User: The target is the protein with UniProt accession Q58428.

Target sequence: SGGKDINYIEVNYEIKKGSLFPPGFVDCNENISYNDEVVLIKDDTFLGIGRALMSGFEMKKAKHGALVNIRNVKS

Starting antibody Fv, with heavy (HC) and light (LC) chains each numbered sequentially: VH: QITLKESGPTLVKPTQTLTLTCSFSGFSLTTSGMGVGWIRQPPGKALEWLALIDYGDYKDHTTSLKTRLTISKDTSKNQVVLTMTNMDPVDTATYYCAREYIDYKSNQDYFDYWGQGTTVTVSS VL: ELVLTQPPSVSAAPGQKVTISCSGSMINIENNYVSWYQQLPGTAPKLLIYDNNKRPSGIPDRFSGSKSGTSATLGITGLQTGDEADYYCGTWDNWRYGYVFGGGTELTVL

This is the structural model for those sequences.
């Protein structure tokens, strides 16, 4: 599992390319900044890579809107 | 069968408060992923989203009208209520309520069932 | 100024094809799902397309949706006089923390 310094985003489902929306979001490093590269994980398993569409602090509060543009999904 | 219906006054005077009720059936706001939104349409003009409330009591309001709008729900009655203060003639419009569907895997924020609308005129 | 820009009107003959554009930005169309609504004269809007390109049950396949970058497009083939309506795109806008509709497009079948 990643440490606190890694731009991780924890999700509750098996992702696809596209957008991560709030209902699929579990937790993240709140220090993520807009446009940062992020790693998506589920149950400590790496799922893929994306680009943040808001800060990690905002992600924890968001109820609508895409949080991450998911660019690569592990095959 | 999913249905929604708007009710409330059709004529209000400037400065009065408008209260509209959306009564719906065929779904419940206790069900995860369900919400209800309000949209208005001035005569001959475009649709304008106003506010929404979801199953978890999350609420959002259009920024330009946020201080004038209040939205609430009564899940036991299958009703959502919109209140809009300080009405002005420019607020004359048809007001719709619509079901918002939220699919937490990939889909968000579309209105799949709409009420017939209620026309509200603001005039002295 | 409208957040989502649509042409005010389009027209085509029966049987022809028309496309309606909806232009936005990275914080709405590009990264959020786009829906299209049809509003026949004197009626409430009706969901026509959701999730960029999916049709609800009962919507014929001559209606289609697509998205590229910050622009979404509604396509209608085999135009019928019954298609005369106003068409609206809609999506969530991250910056405004709310749902936004385009300005609407009036389709005339001549």
């Amino acid at each position: 599992s990643g440490g606190k310094d890694i731009n991780y985003i924890e999700v509750n489902y098996e992702i696809k390319k596209g957008s991560l929306f709030p209902p699929g979001f579990v937790d993240c490093n709140e220090n993520i900044s807009y446009n940062d590269e992020v790693v998506l994980i589920k149950d400590d398993t790496f799922l893929g890579i994306g680009r943040a569409l808001m800060s990690g602090f905002e992600m924890k509060k968001a109820k609508h809107g895409a949080l991450v543009n998911i660019r690569n999904v592990k095959s | 069968q999913i249905t929604l219906k708007e009710s409330g006054p059709t004529l209000v005077k400037p400065t009065q408060t408008l209260t509209l009720t959306c009564s719906f059936s065929g779904f419940s706001l206790t069900t995860s992923g369900m919400g209800v939104g309000w949209i208005r349409q001035p005569p001959g003009k475009a649709l304008e989203w106003l506010a929404l409330i979801d199953y978890g009591d999350y609420k959002d309001h259009t920024t330009s009208l946020k201080t004038r709008l209040t939205i609430s729900k009564d899940t036991s009655k299958n009703q959502v209520v919109l209140t809009m203060t300080n009405m002005d003639p420019v607020d004359t419009a048809t007001y719709y309520c619509a079901r918002e569907y939220i699919d937490y895997k990939s889909n968000q924020d579309y209105f799949d069932y709409w009420g017939q609308g209620t026309t509200v005129t603001v005039s002295s | 100024e409208l957040v989502l820009t649509q042409p005010p009107s389009v027209s085509a003959a029966p049987g022809q094809k028309v496309t309606i554009s909806c232009s936005g930005s990275m914080i709405n169309i590009e990264n959020n799902y786009v829906s299209w609504y049809q509003q026949l004269p004197g009626t409430a809007p009706k969901l026509l397309i959701y999730d960029n390109n999916k049709r609800p049950s009962g919507i014929p396949d001559r209606f289609s949706g697509s998205k590229s970058g910050t622009s979404a497009t509604l396509g209608i083939t085999g135009l019928q006089t019954g298609d005369e309506a106003d068409y609206y795109c809609g999506t969530w806008d991250n910056w405004r923390y709310g749902y936004v509709f385009g300005g609407g497009t009036e389709l005339t079948v001549l």

All structures and binding effects discussed here are computed, not measured.

What happens in the first trial, LC W92->T/N94->A?

Advisor: This pair in CDR-L3 is predicted to be harmful. Neither the start nor the variant docks reliably, so contacts cannot explain why. The start remains the template, the best design so far.

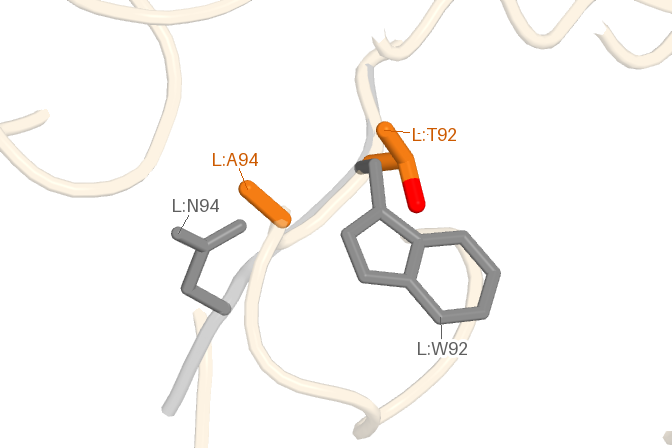
LC W92->T/N94->A, with old side chains gray and new ones orange; target residues, blue in close-ups, are too distant to appear. The close-ups each come from a single predicted structure, whose polar contacts are dashed; the text counts only contacts that most of the models share.

User: What about HC D109->L/LC W92->L?

Advisor: The prediction is again harmful. There is still no dependable binding mode to interpret, and the template stays.

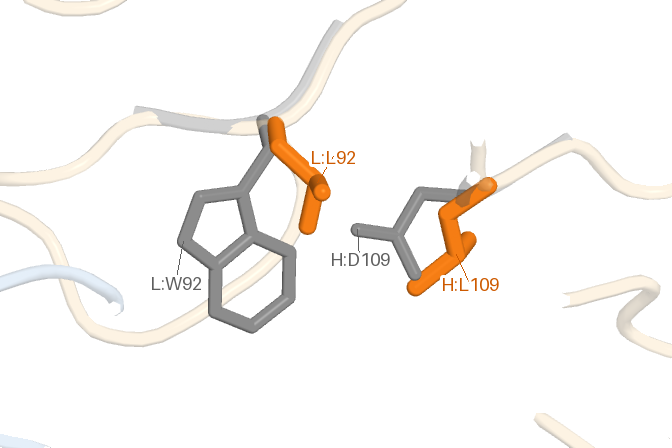
HC D109->L/LC W92->L, with no target residue near enough to draw.

User: And HC K105->Y/LC N94->S?

Advisor: Together they are predicted to be very helpful, and both enter the template. The antibody now takes a defined position, with HC Y105 against target P23 and LC S94 hydrogen bonding to the backbone of target A66. An aromatic ring suits a proline surface, and a small hydroxyl can approach a backbone closely, but either mutation could account for the gain.

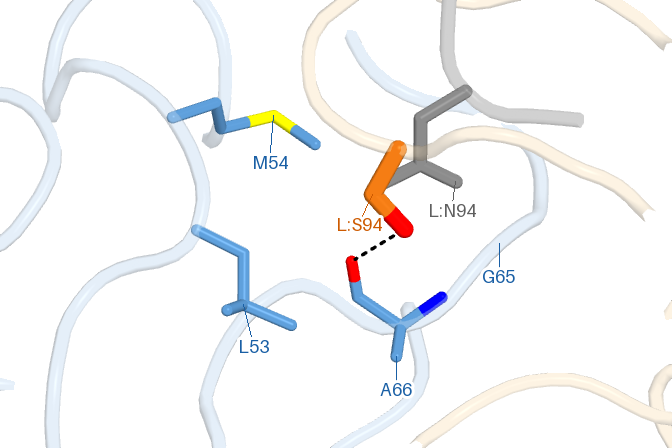
LC N94->S beside target L53, M54, G65 and A66.

User: How does HC N107->S fare?

Advisor: It is predicted to be very harmful and is dropped. In CDR-H3, the asparagine rests against target F21 and hydrogen bonds to the backbone of target G65. With serine the docking becomes uncertain, perhaps because the shorter side chain cannot span both sites.

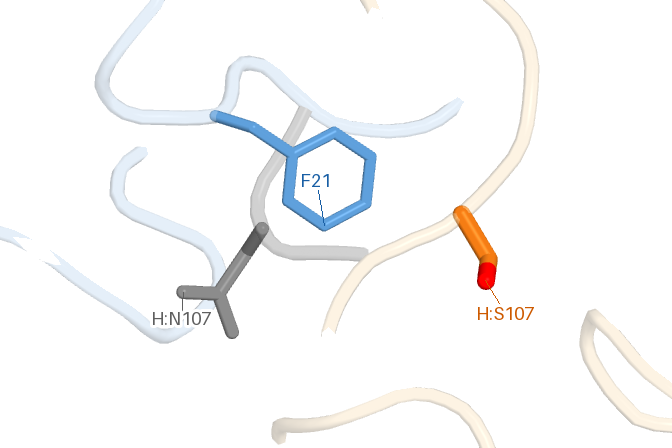
HC N107->S with target F21.

User: What does LC W95->Y do?

Advisor: This mutation is predicted to be helpful and is carried forward. Both rings lie against target Y34. The smaller, more polar tyrosine may fit there more comfortably, though the contacts alone do not explain the difference.

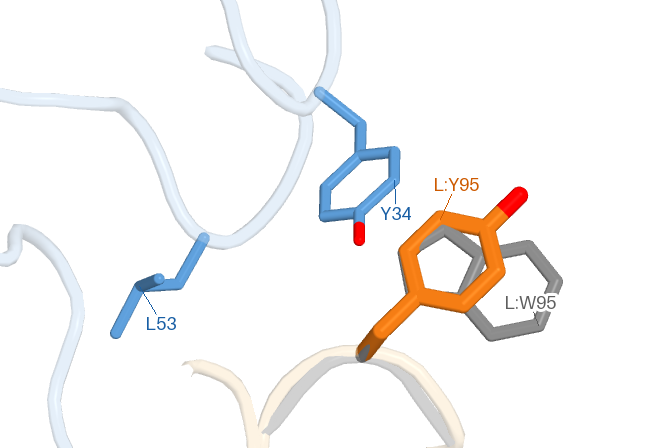
LC W95->Y near target Y34 and L53.

User: How about LC N31->L/Y97->H?

Advisor: The pair is predicted to be very harmful, so the template stays. In CDR-L1, N31 hydrogen bonds to target S19 and touches target L53, A66 and N69. LC Y97 meets target A62 and bonds to the backbone of target K63 and H64. The variant has no reliable placement. Leucine's side chain cannot hydrogen bond and histidine has less reach than tyrosine, so either could be responsible.

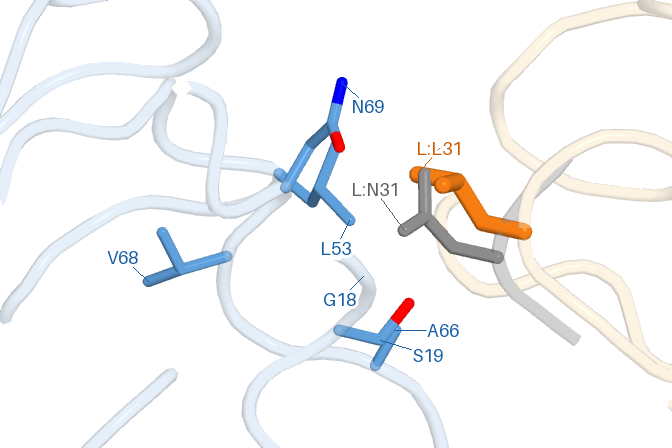
LC N31->L among target S19, L53, A66 and N69.

User: What comes of LC W92->Y?

Advisor: It is predicted to be very harmful and is not kept. Tryptophan covers target H64 and G65, whereas with tyrosine the complex is no longer well defined. Glycine leaves the backbone exposed, and covering that flat patch probably takes the broad indole ring.

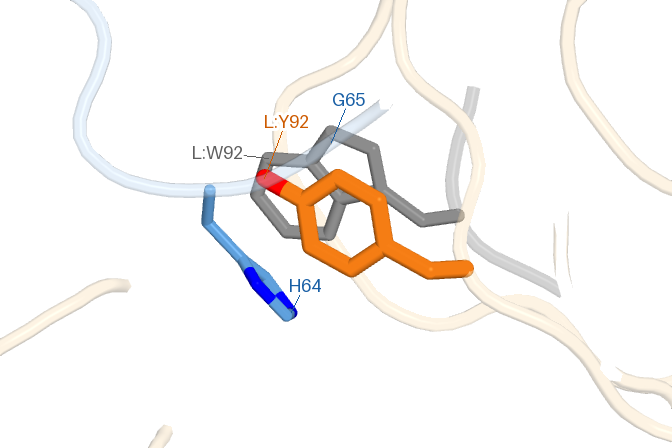
LC W92->Y with target H64 and G65.

User: And HC G56->R, in CDR-H2?

Advisor: A very harmful effect is predicted, so glycine stays. It has no consistent target contact, while arginine hydrogen bonds to the backbone of target K60 and A62. However, the antibody now sits differently, suggesting that these bonds come at the expense of a better arrangement.

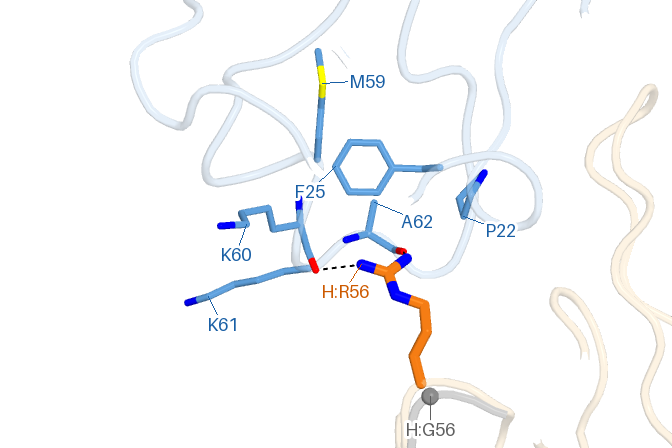
HC G56->R near target P22, F25 and M59 through A62.

User: What happens with LC Y97->W?

Advisor: Tryptophan is predicted to be harmful here and is set aside. It lies against target E58, K61 and A62 but gives up tyrosine's bonds to the backbone of target K63 and H64. HC Y105 also leaves target P23, and LC S94 leaves target L53, so the bulkier ring may shift the wider interface.

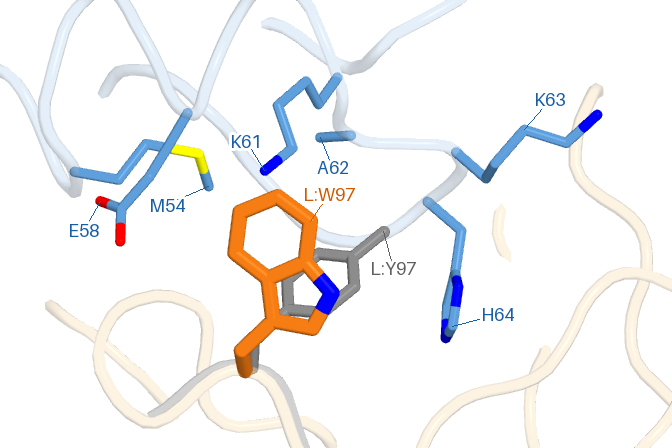
LC Y97->W beside target E58 and K61 through H64.

User: What about HC Y104->Q/LC Y97->K?

Advisor: This combination is predicted to be harmless, with no clear gain, and the template stays. HC Y104 lies against target K63 and H64, while glutamine only grazes target P23. LC K97 trades tyrosine's backbone bonds for a salt bridge to target E58. Other contacts shift too: HC Y58 gains target H64, for example, while HC Y105 loses target P23. Gains and losses may cancel.

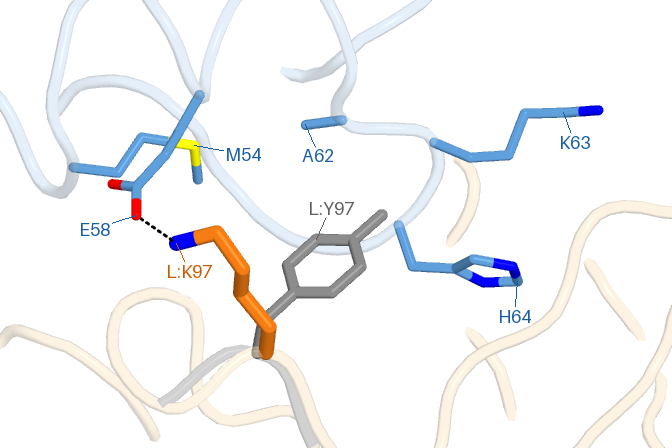
LC Y97->K with target E58, A62, K63 and H64.

User: And LC I27->S/Y97->R?

Advisor: These are predicted to be helpful, and both join the template. LC S27 touches target Y34 as isoleucine does, and LC M26 now reaches it too, although LC S94 loses target L53. LC R97 lacks tyrosine's backbone bonds and only brushes target E58, K61 and A62. Serine may make room for its neighbour, or arginine may complement the glutamate's charge; this trial cannot separate the two.

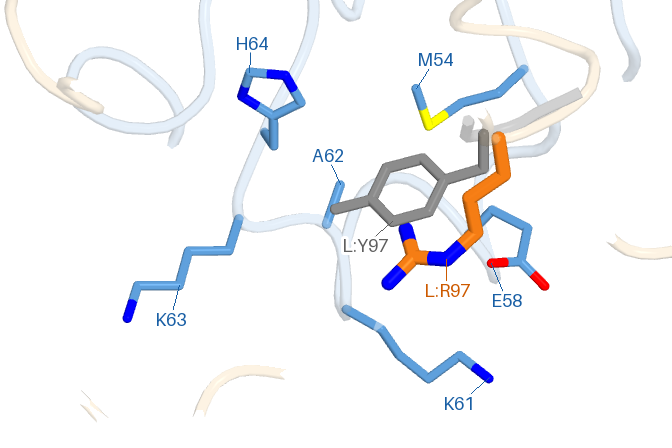
LC Y97->R near target E58, K61 and A62.

User: How does HC N107->F/LC W92->Q turn out?

Advisor: It is predicted to be harmful, and neither mutation is kept. HC F107 retains target F21 and adds target P23, but LC Q92 holds only target G65, losing H64. HC Y104 and D109 also part from that histidine as HC L52, Y58 and E100 move in. Losing the indole is a plausible cause, given LC W92->Y, though phenylalanine may contribute.

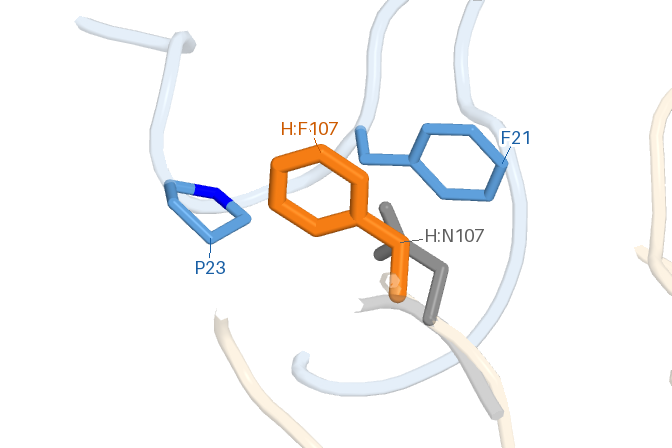
HC N107->F with target F21 and P23.

User: What does HC Y104->D do?

Advisor: The prediction is harmless, about level with the template, which stays. Aspartate gives up tyrosine's contacts with target K63 and H64 and just skims target P23. HC D109 also loses target H64, while HC Y58 picks it up. The ring at HC 104 appears dispensable, perhaps because another can stand in.

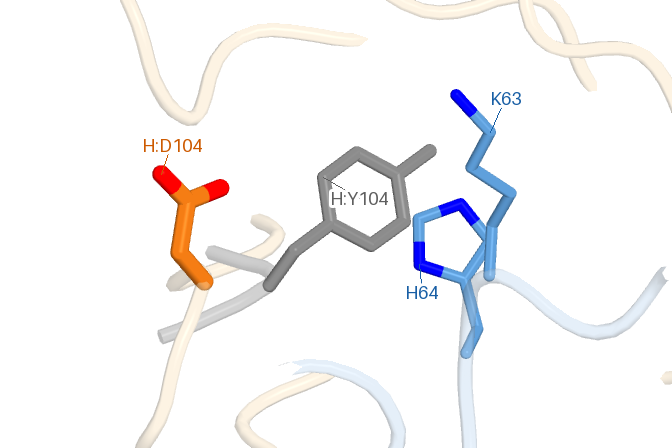
HC Y104->D with target K63 and H64.

User: And HC D109->L alone?

Advisor: On this template it is predicted to be helpful, and it is kept. Leucine stays against target H64 without aspartate's hydrogen bond. HC E100 now bonds to that histidine, HC Y58 touches it, and HC D54 forms a salt bridge with target K63. Meanwhile, HC Y104 leaves both target residues and HC N107 leaves target F21. A nonpolar side chain here may let better placed polar partners engage. Its earlier appearance in a harmful pair involved a different template and the loss of LC W92.

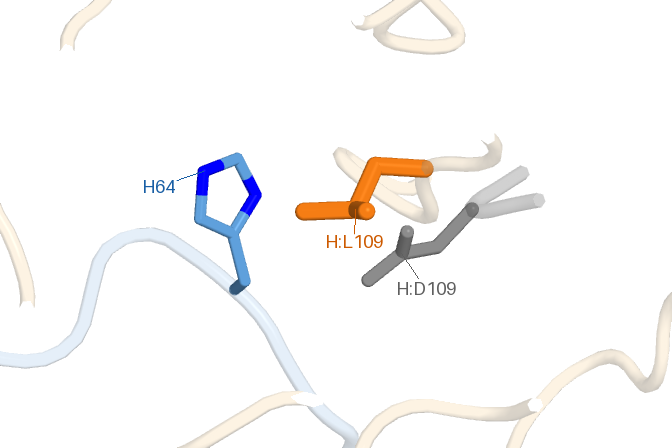
HC D109->L beside target H64.

User: Which design is best overall?

Advisor: The one carrying HC K105->Y/D109->L and LC I27->S/N94->S/W95->Y/Y97->R. Together these are predicted to be very helpful relative to the start, giving a well defined interface.

Its sequence is: VH: QITLKESGPTLVKPTQTLTLTCSFSGFSLTTSGMGVGWIRQPPGKALEWLALIDYGDYKDHTTSLKTRLTISKDTSKNQVVLTMTNMDPVDTATYYCAREYIDYYSNQLYFDYWGQGTTVTVSS VL: ELVLTQPPSVSAAPGQKVTISCSGSMSNIENNYVSWYQQLPGTAPKLLIYDNNKRPSGIPDRFSGSKSGTSATLGITGLQTGDEADYYCGTWDSYRRGYVFGGGTELTVL

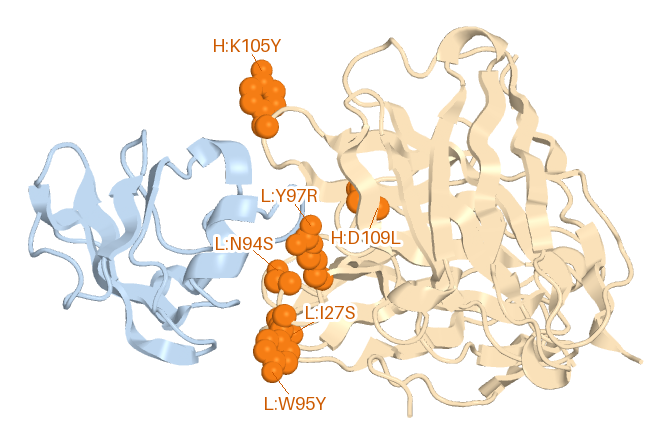
The whole final complex, with the target pale blue, the binder pale orange and side chains that differ from the start as orange spheres.

User: What does this target want from a binder?

Advisor: The predictions favor surrounding target K63 through A66 with both packing and hydrogen bonds. The clearest preferences are a broad tryptophan at LC 92, over target H64 and G65, and asparagine at HC 107, bonding to the nearby backbone. Leucine suits HC 109, with HC E100 and Y58 also engaging target H64, and acidic HC D54 pairing with target K63.

Further out, tyrosine is favored at LC 95, against target Y34. Paired mutations give less certain support for LC N31 at target S19, a small LC S94 at target A66, and LC R97, which forms a salt bridge with target E58 in the final model despite lying near the like charge of target K61. HC 104 tolerates polar replacements.

The predictions argue against shrinking LC W92 or HC N107, putting tryptophan at LC 97, or replacing HC G56 with arginine.